# Designing a Minibinder for DivIVA: A Walk Along the Interface

## The target and its site

The target is the cell division protein DivIVA from Paenibacillus; in many Gram-positive bacteria, DivIVA helps organize the cell poles and the division site.

Target sequence: MAKRYFTVEEANGLLPAVQDQISGLKEIKKKFEDKYAELREKRQAVRRLGGKEAYDPLFELECDLEFLQIEARGMIQHFYHQGIELKDIDSGLVDFPSILGGEEVLLCWRSGEERIGYYHSRQDGYTGRKPLPGD

The binder is a 79-residue helical minibinder, and this is the design we start from.

Starting binder sequence: NESIFEYVKKNYPDIYEEFLEFLDRVLKAIPKGFYPKFLELIEKKLEESLKKQKDPELQAMIELQIKVVKYLQKKYENQ

Predicted structure:
């Protein structure tokens, strides 16, 4: 994939779509966690009963979990294909590669922020992020 | 001629292949009499995801997966 750089304006324009994609990933993660807990509980019940046989009641849950993983990987790979770096699903943290003042930087946005207001170097990361110039 | 499906295969080959491998593993693991029920369940999950999806590329990915499932449904219809 070709490396992509965003202006602040381009990145801000993408935020509604990015928020929707993050919300979708959070839903898939929640579904996965719930079904995984259900699978663990049912595996324990099967062990206690000495359960066995051709028809496996756990099979559908295992298929559901694998399908959710494929779906999530597709959405995550879509971030990379757009050139957007997804850093953390739970907090909704993304970086947009950019160039400011002739230097490569990452425009930094976290879910809940109205607009892109920060940037950092790849080395400094989120904890070292600085306000964008000009208000 | 670059269809949106050819674009998806070129740009998301690992995801496309994982989905095909997933279907193959499941079908090999169940009796053929259960194929229509399983394929219907997967189609319904894909259609629900498509309805919620707003991104054109992710929509195309789901639509390609649905085409694969419908092809298999027709293949096993007379079994």
């Amino acid at each position: 994939m070709a490396k992509r750089y965003f202006t602040v304006e381009e990145a801000n324009g993408l935020l509604p779509a990015v928020q929707d994609q993050i919300s979708g990933l959070k839903e898939i993660k929640k579904k996965f966690e719930d079904k995984y807990a259900e699978l663990r509980e049912k595996r324990q019940a099967v062990r206690r009963l000495g359960g066995k046989e051709a028809y496996d009641p756990l099979f559908e849950l295992e298929c559901d979990l694998e399908f959710l993983q494929i779906e999530a990987r597709g959405m995550i790979q879509h971030f990379y294909h757009q050139g957007i770096e997804l850093k953390d699903i739970d907090s909704g943290l993304v970086d947009f590669p950019s160039i400011l003042g002739g230097e490569e930087v990452l425009l930094c946005w976290r879910s809940g922020e109205e607009r892109i207001g920060y940037y950092h170097s790849r080395q400094d990361g989120y904890t070292g992020r600085k306000p964008l110039p000009g208000d | 001629n670059e269809s949106i499906f050819e674009y998806v295969k070129k740009n998301y080959p690992d995801i496309y292949e994982e989905f095909l491998e997933f279907l193959d593993r499941v079908l090999k693991a169940i009796p053929k009499g259960f194929y229509p029920k399983f394929l219907e369940l997967i189609e319904k999950k894909l259609e629900e995801s498509l309805k919620k999806q707003k991104d054109p590329e992710l929509q195309a990915m789901i639509e390609l997966q649905i085409k694969v499932v419908k092809y298999l449904q027709k293949k096993y219809e007379n079994q």

The site on the target is mostly helical. Its middle is greasy, with Phe59, Cys63, Phe67 and Ile70. Charged residues surround that strip: Asp64, Glu66, Glu71 and Arg73, with Asp20, Glu27 and Lys31 in another helical stretch. Toward one end lie Gly74, Met75, Gln77, His78 and His81.

The starting binder meets the greasy strip with Phe19, Phe22, Val26, Ala29 and Ile30, helped by Leu46. Around them it places charge against charge: Glu18 with the target's Arg73, Arg25 with Glu66, Lys45 with Asp64, Lys52 with Glu27 and Lys54 with Asp20. Its Tyr12 reaches the target's histidines.

Structures and binding outcomes here all come from computer prediction, so treat them as reasonable guesses, not laboratory measurements. Each variant below is compared with the current lead, meaning the best design so far. Try to guess each result before reading it.

## Outer faces and the Asp64 corner

What happens to binding if we go with asparagine in place of Asp14 and arginine in place of Lys37?

Result: It is predicted to improve, and this variant becomes the current lead. Asp14 is on binder helix 2 and Lys37 on helix 3, and neither touches the target before or after the change. Arginine keeps the positive charge of lysine, while asparagine removes a negative one. Elsewhere, the model loses some packing: Phe19 and Phe22 no longer rest on the target's Phe67, nor Ala29 on Phe59. The contacts therefore don't explain the gain, and the two substitutions can't be credited separately.

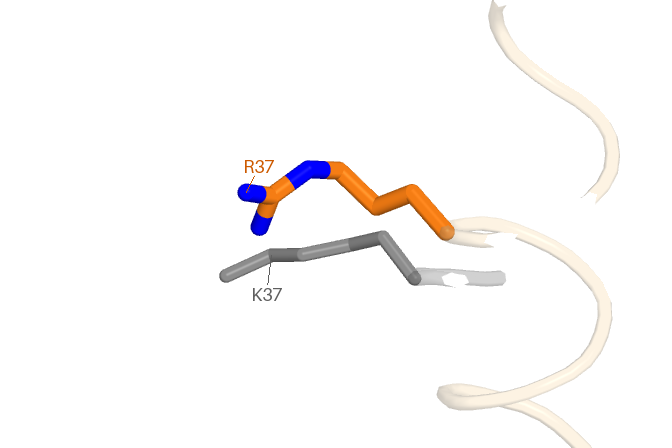
Arginine in place of Lys37, with the old side chain in gray and the new one in orange; no target residue, which would be blue, is close enough to be drawn. These views use one predicted model apiece and draw its polar contacts as dashes; the text counts only contacts that most of the models share.

How does phenylalanine in place of Lys45, together with leucine in place of Glu57, look for binding?

Result: Poor; predicted binding deteriorates by a large margin, and the current lead stays. Lys45, on helix 3, forms a salt bridge with the target's Asp64 and packs against Phe67. Phenylalanine touches Asp64, Phe67 and Leu68, but it has no charge to offer the aspartate, which is a likely part of the cost. On helix 4, Leu57 still packs against the target's His78, as Glu57 does. Contacts from Val26, Leu58 and Met61 also disappear, so the blame can't be pinned on one substitution.

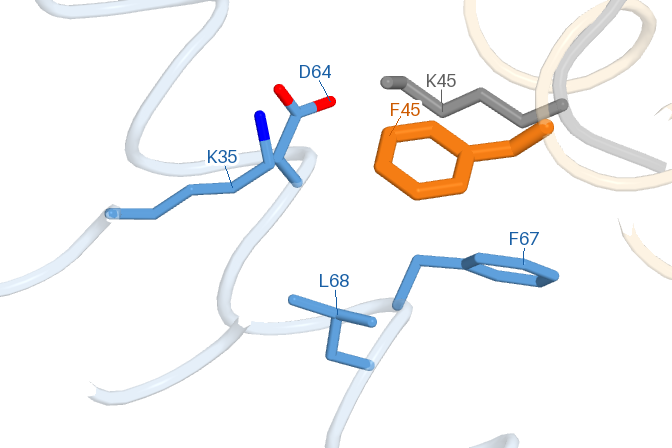
Phenylalanine in place of Lys45, shown with the target's Lys35, Asp64, Phe67 and Leu68.

Is binding to the target diminished in the variant with arginine in place of Gln59 and glutamate in place of Lys74?

Result: No; it is predicted to be enhanced, and both substitutions carry forward in the new current lead. Both positions are on helix 4, away from the target, and the new side chains make no steady contact with it either. Position 59 gains a positive charge and position 74 swaps positive for negative. Nothing at the interface accounts for the improvement, and the pair was not separated.

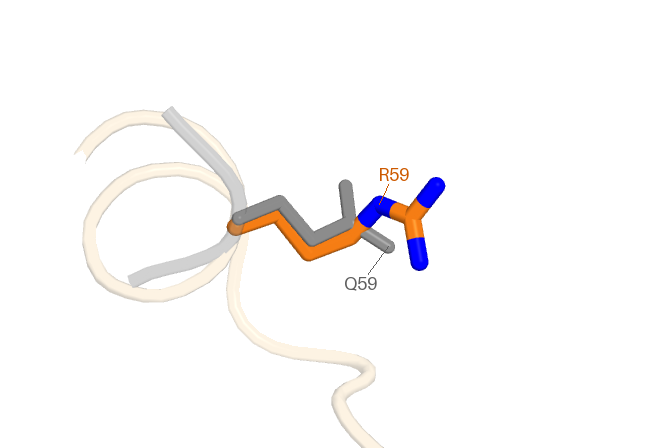
Arginine in place of Gln59, with no target residue close enough to be drawn.

## The Phe67 strip and the binder's loops

What happens to binding if we go with tryptophan in place of Leu46 and threonine in place of Ser49?

Result: Binding is predicted to get weaker, so the current lead is kept. Both residues are on helix 3. Leu46 packs on the target's Phe67; tryptophan does too, and adds Glu71. Threonine keeps serine's hydrogen bond to Glu71. The losses are nearby: Phe38 comes away from Phe59 and Cys63, and Leu41 from Glu60, though Ile42 gains Phe67. One possible reason is size, with the bulky tryptophan disturbing its neighbors' fit.

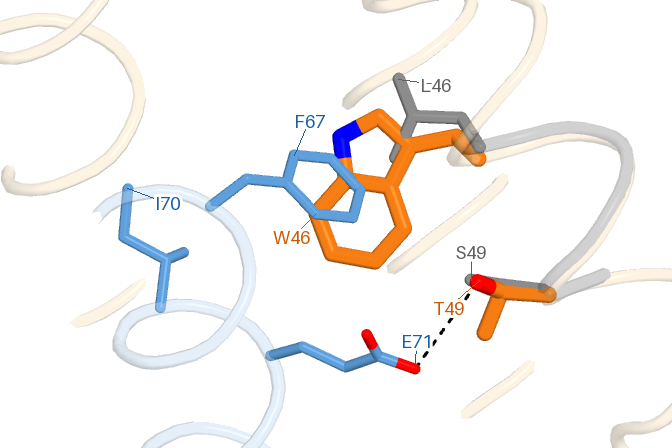
Tryptophan in place of Leu46 and threonine in place of Ser49, shown with the target's Phe67, Ile70 and Glu71.

How does valine in place of Phe34, combined with tyrosine in place of Leu58, look for binding?

Result: Poor; the model expects much weaker binding, and the current lead stands. Phe34, on helix 3, has no steady target contact here, and neither does valine. On helix 4, Leu58 packs on the target's Met75 and His78. Tyrosine keeps both, adds Gly74 and forms a hydrogen bond to the backbone of Met75. Against that, Asp55 loses its hydrogen bond to Gln21, Glu57 its packing on His78, and Leu41 its packing on Glu60. The local gains at position 58 do not explain so large a drop, a reminder that more contacts need not mean a better prediction.

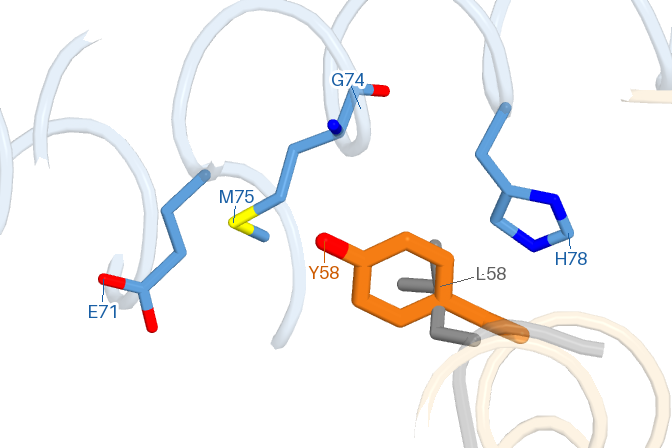
Tyrosine in place of Leu58, shown with the target's Glu71, Gly74, Met75 and His78.

Is binding diminished in the variant with phenylalanine in place of both Tyr12 and Ile30?

Result: Yes, and the predicted loss is large; the current lead remains. Tyr12 sits in a loop, packing on the target's Gln77, His78 and His81 and hydrogen bonding to His78. Phenylalanine keeps all of that packing but loses the hydrogen bond, because it lacks tyrosine's polar hydroxyl. That may well contribute. In another loop, Ile30 packs on Phe59, and phenylalanine there also reaches Tyr55. The larger side chain at position 30 could matter too, and this pair can't tell us.

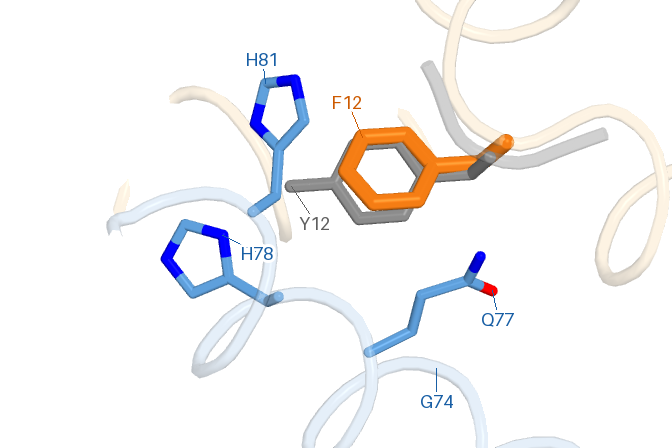
Phenylalanine in place of Tyr12, shown with the target's Gly74, Gln77, His78 and His81.

## The Arg73 to His81 end

What happens to binding if we go with aspartate in place of Ile15 and methionine in place of Ser49?

Result: Binding is predicted to get far weaker, and the current lead is unchanged. Ile15, on helix 2, packs on the target's Arg73 and Gly74, while Ser49 hydrogen bonds to Glu71. With both replaced, the model can't settle on a reliable placement of the binder, so the new contacts can't be read. Putting a charged aspartate where a greasy isoleucine packs is a plausible source of trouble, but the methionine may share in it.

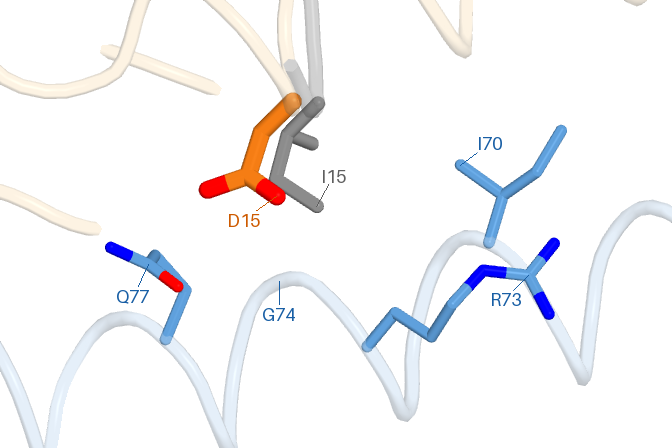
Aspartate in place of Ile15, shown with the target's Ile70, Arg73, Gly74 and Gln77.

How does leucine in place of Tyr12, with histidine in place of Ser49, look for binding?

Result: Poor; a large loss is predicted, and the current lead holds. Leucine at position 12 still packs on the target's His78 and His81, but it no longer reaches Gln77 and cannot replace tyrosine's hydrogen bond to His78. That loss of polarity is a reasonable suspect. Histidine at position 49 keeps the hydrogen bond to Glu71 and packs on it as well. Asp55 loses its hydrogen bond to Gln21, and Met61 its packing on Gly74.

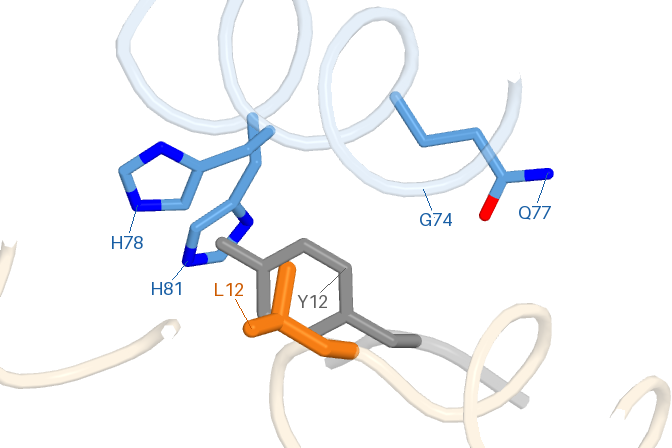
Leucine in place of Tyr12, shown with the target's Gly74, Gln77, His78 and His81.

Is binding diminished in the variant with tyrosine in place of Asn11 and phenylalanine in place of Glu57?

Result: Yes, it is predicted to be diminished, and the current lead stays. Asn11, at the end of helix 1, hydrogen bonds to the target's His81 and packs on it. Tyrosine keeps only the packing. Phe57 still rests on His78, as Glu57 does. The lost hydrogen bond at His81 may be part of the answer, though the substitution at 57 came along with it.

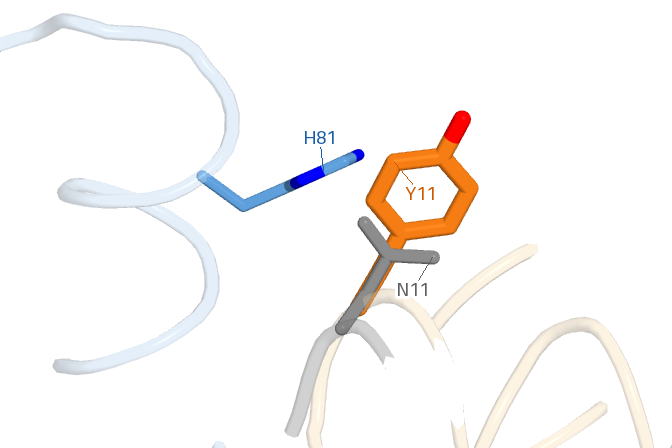
Tyrosine in place of Asn11, shown with the target's His81.

What happens to binding if we go with lysine in place of Ile30 and serine in place of Glu57?

Result: Binding is expected to weaken, so nothing is carried forward. Lysine at position 30 still packs on the target's Phe59, but a charged side chain is probably a poorer partner for that greasy ring than isoleucine. At position 57, the small serine hardly reaches His78. Either change could be responsible.

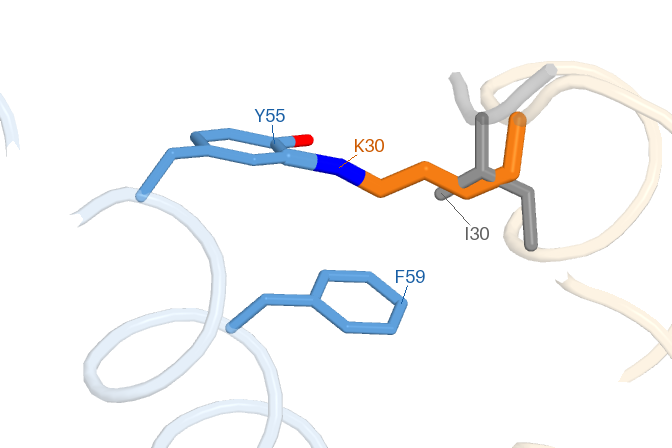
Lysine in place of Ile30, shown with the target's Tyr55 and Phe59.

## The Phe59 and Cys63 patch

How does proline in place of Val26, with leucine in place of Met61, look for binding?

Result: Poor; predicted binding falls sharply, and the current lead is retained. Val26 lies within helix 2 and packs on the target's Phe59 and Cys63. Proline, which fits badly inside a helix, touches Glu66 instead. The whole binder shifts on the target, and Tyr12 loses its contacts with Gln77 and His78. Phe22 picks up Arg73, while Phe34 and Arg37 pick up Phe59. Leu61 keeps methionine's packing on Gly74, which makes proline the likelier culprit without proving it.

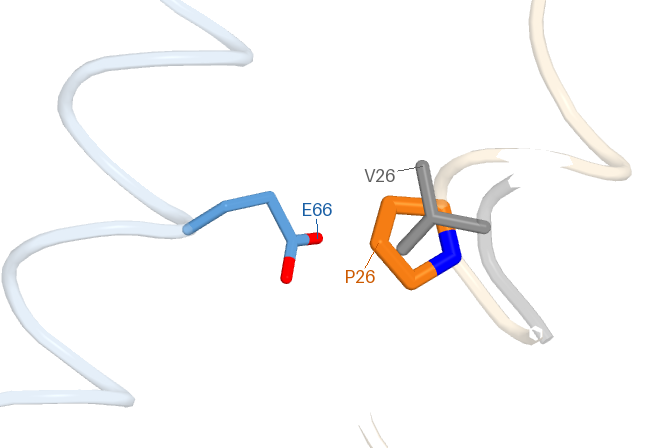
Proline in place of Val26, with the old binder laid onto the new pose, shown with the target's Glu66.

Is binding diminished in the variant with lysine in place of Leu27 and glutamate in place of Leu41?

Result: No, it is predicted to be enhanced, and this variant becomes the current lead. Position 27, on helix 2, makes no steady target contact with either residue. Leu41, on helix 3, packs on the target's Glu60, and glutamate gives that contact up. A greasy leucine is a poor match for a charged glutamate, so the loss may cost little. Phe22 and Ile42 now pack on Phe67, and Ala29 on Phe59. In exchange, Glu18 leaves Ile70, Phe38 leaves Phe59, and Asp55 loses its hydrogen bond to Gln21. Which substitution helps is not resolved.

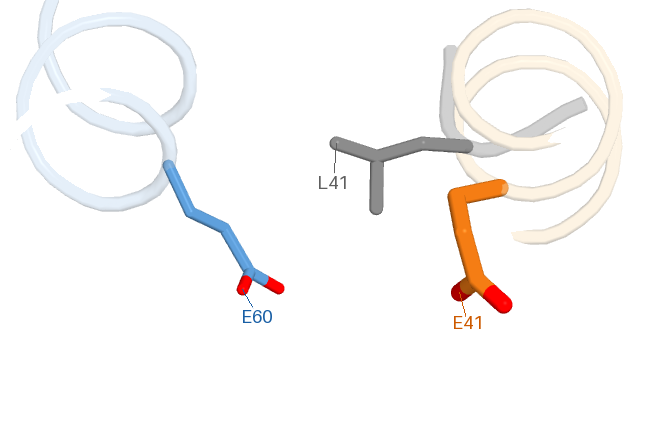
Glutamate in place of Leu41, shown with the target's Glu60.

What happens to binding if we go with alanine in place of Val26 and tyrosine in place of Phe34?

Result: Nothing much; predicted binding is roughly unchanged, and the current lead stays. The smaller alanine makes only marginal contact with the target's Phe59 and Cys63. Tyr34 packs on the target's Tyr55, just as Phe34 now does, so an aromatic ring is kept there. Glu18 regains Ile70. The thinner packing at position 26 seems tolerable in this combination.

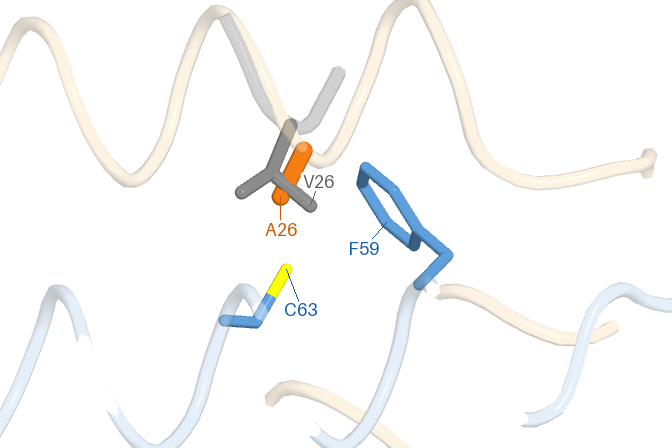
Alanine in place of Val26, shown with the target's Phe59 and Cys63.

## Around Glu60 and Glu71

How does tyrosine in place of Phe34, with phenylalanine in place of Glu41, look for binding?

Result: Unremarkable, with predicted binding about the same and the current lead kept. Tyr34 again packs on the target's Tyr55. Glu41 touches nothing, whereas phenylalanine packs on Glu60 and Asp64. Tyr7 gains a hydrogen bond to His81, and Arg37 gains packing on Tyr55 and a salt bridge with Glu60, while Ala29 loses Phe59. Those additions bring no predicted benefit, perhaps because a greasy ring gains little from two acidic neighbors.

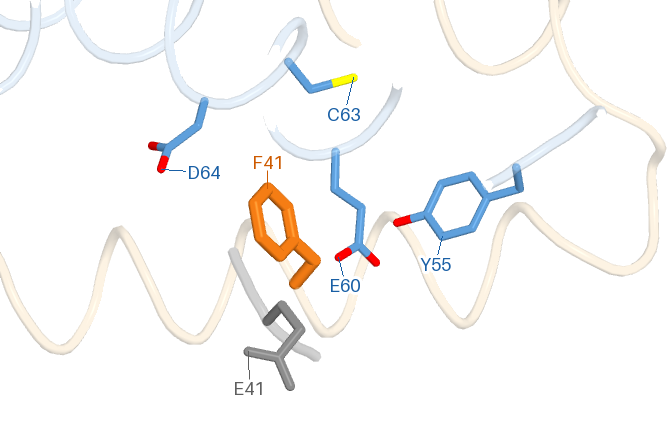
Phenylalanine in place of Glu41, shown with the target's Tyr55, Glu60, Cys63 and Asp64.

Is binding diminished in the variant with alanine in place of Ser49 and valine in place of Glu57?

Result: No, it is predicted to be essentially undiminished, though not improved, so the current lead stands. Alanine has no polar group in its side chain, and the hydrogen bond to the target's Glu71 is gone. Valine still packs on His78. The bond from Ser49 therefore looks dispensable, unless valine is quietly compensating for it.

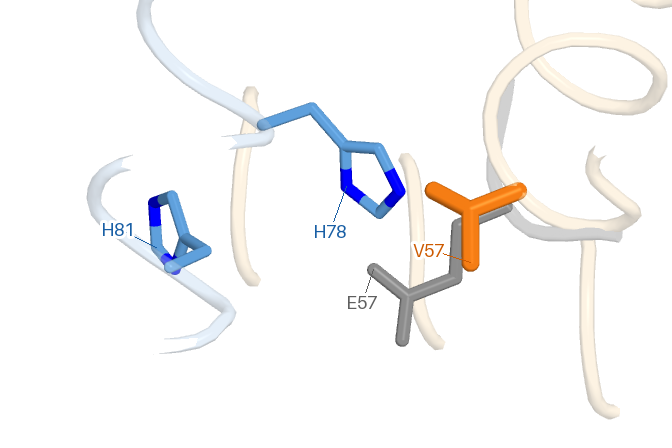
Valine in place of Glu57, shown with the target's His78 and His81.

What happens to binding if we go with glutamate in place of Asp24 and phenylalanine in place of Glu41?

Result: Very little; the prediction is about level with the current lead, which stays. Position 24, on helix 2, makes no steady target contact with either acid, and the negative charge is preserved. Phe41 again packs on the target's Glu60 and Asp64. Asp55 regains its hydrogen bond to Gln21, but Ile42 loses Phe67 and Lys45 now sits near the target's Lys35, a pairing of like charges. These mixed changes fit a flat result.

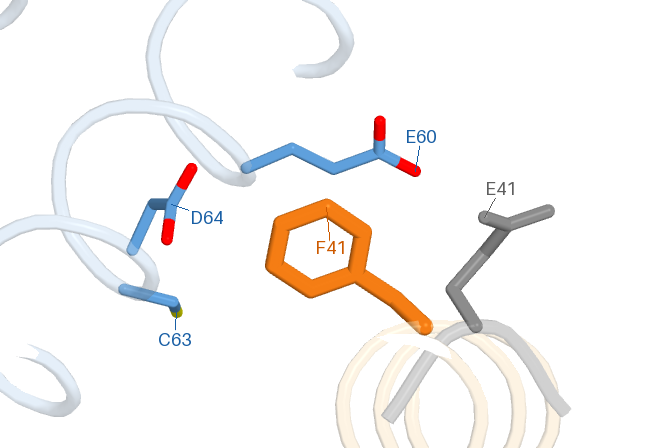
Phenylalanine in place of Glu41, shown with the target's Glu60, Cys63 and Asp64.

## Helix 3, from Phe38 to Ser49

How does leucine in place of Lys45, with alanine in place of Ser49, look for binding?

Result: Poor; the predicted loss is large, and the current lead remains. Lys45 gives up both its salt bridge with the target's Asp64 and its packing on Phe67, and leucine makes no steady contact in return. Ala49 also touches nothing. The binder shifts, and Phe19, Val26 and Phe38 lose contacts with Phe67 or Cys63. Alanine at 49 also appears in a variant whose predicted binding holds level, so the missing charge at 45 is the stronger suspect, though not an isolated one.

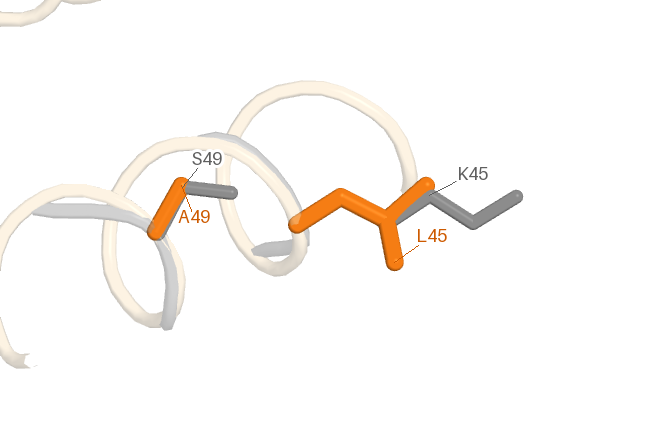
Leucine in place of Lys45 and alanine in place of Ser49, with the old binder laid onto the new pose and no target residue close enough to be drawn.

Is binding diminished in the variant with methionine in place of Phe38 and alanine in place of Glu57?

Result: Yes, strongly diminished by prediction, and the current lead is unchanged. Phe38 packs on the target's Cys63; methionine keeps that contact and adds Glu60, but is not aromatic. Alanine at position 57 is too small to do more than graze His78. Val26 also loses Cys63, although Asp55 gains its hydrogen bond to Gln21. The loss of the ring at 38 may matter, but the pair leaves this open.

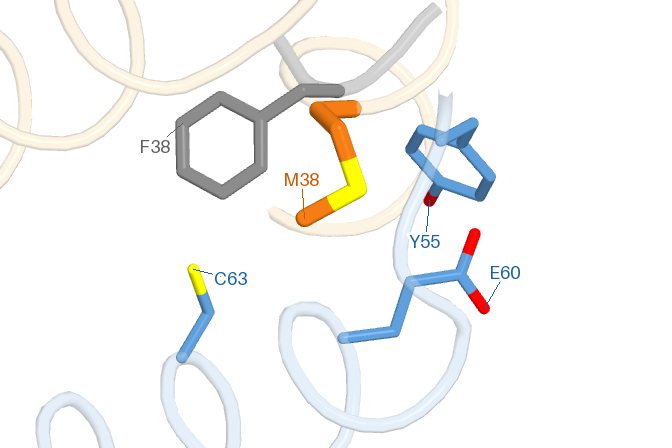
Methionine in place of Phe38, shown with the target's Tyr55, Glu60 and Cys63.

What happens to binding if we go with aspartate in place of Glu40 and methionine in place of Glu43?

Result: Nothing really; predicted binding is about the same, and the current lead is kept. Neither position makes steady contact with the target before or after. Aspartate keeps the negative charge at 40, while methionine removes the one at 43. With no contacts altered, a flat result is unsurprising.

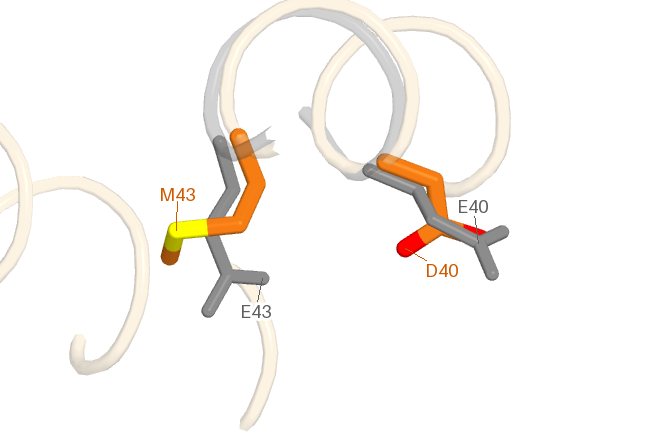
Aspartate in place of Glu40 and methionine in place of Glu43, with no target residue close enough to be drawn.

## The final design

The overall best is the variant that brought in Lys27 and Glu41, on top of Asn14, Arg37, Arg59 and Glu74. Its binding is predicted to be far better than that of the starting design.

Final binder sequence: NESIFEYVKKNYPNIYEEFLEFLDRVKKAIPKGFYPRFLEEIEKKLEESLKKQKDPELRAMIELQIKVVKYLQEKYENQ

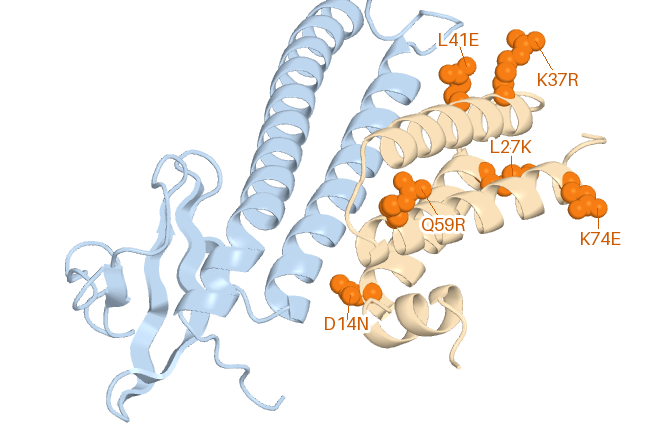
The whole final complex, with the target in pale blue, the binder in pale orange, and the side chains that differ from the start as orange spheres.

## What this target wants from a binder

The predictions favor a greasy core against the target's Phe59, Cys63, Phe67 and Ile70, supplied by binder positions 19, 22, 26, 29, 30, 38, 42 and 46. The fit has limits. Tryptophan at 46, lysine or phenylalanine at 30 and methionine at 38 all appear in losing pairs, while alanine at 26 appears in a level one. Proline at 26 is best avoided.

At position 45, a positive charge facing Asp64 looks valuable: phenylalanine and leucine both come with large predicted losses. At position 12, tyrosine suits the histidine end, since it combines an aromatic ring with a hydrogen bond to His78; phenylalanine and leucine both fare far worse. Position 15 seems to want a greasy side chain, not an acid. These lessons keep some doubt, because every variant carried two substitutions.

Other positions are more forgiving or less clear. Tyrosine can stand in for Phe34, and position 41 accepts glutamate or phenylalanine. The hydrogen bond from Ser49 appears neither essential nor sufficient: alanine loses it in a level pair, while threonine and histidine keep it in losing ones. Position 57 gives no clean rule. The salt bridges made by Glu18, Arg25, Lys52 and Lys54 were never altered, so keeping them is sensible but untested.

Finally, the predicted gains come from substitutions largely away from direct contact, at positions 14, 37, 59, 74, 27 and 41, five of which never touch the target. The predictions favor leaving the central contacts in place and exploring polar and charged residues around them, even though the contacts alone do not say why this helps.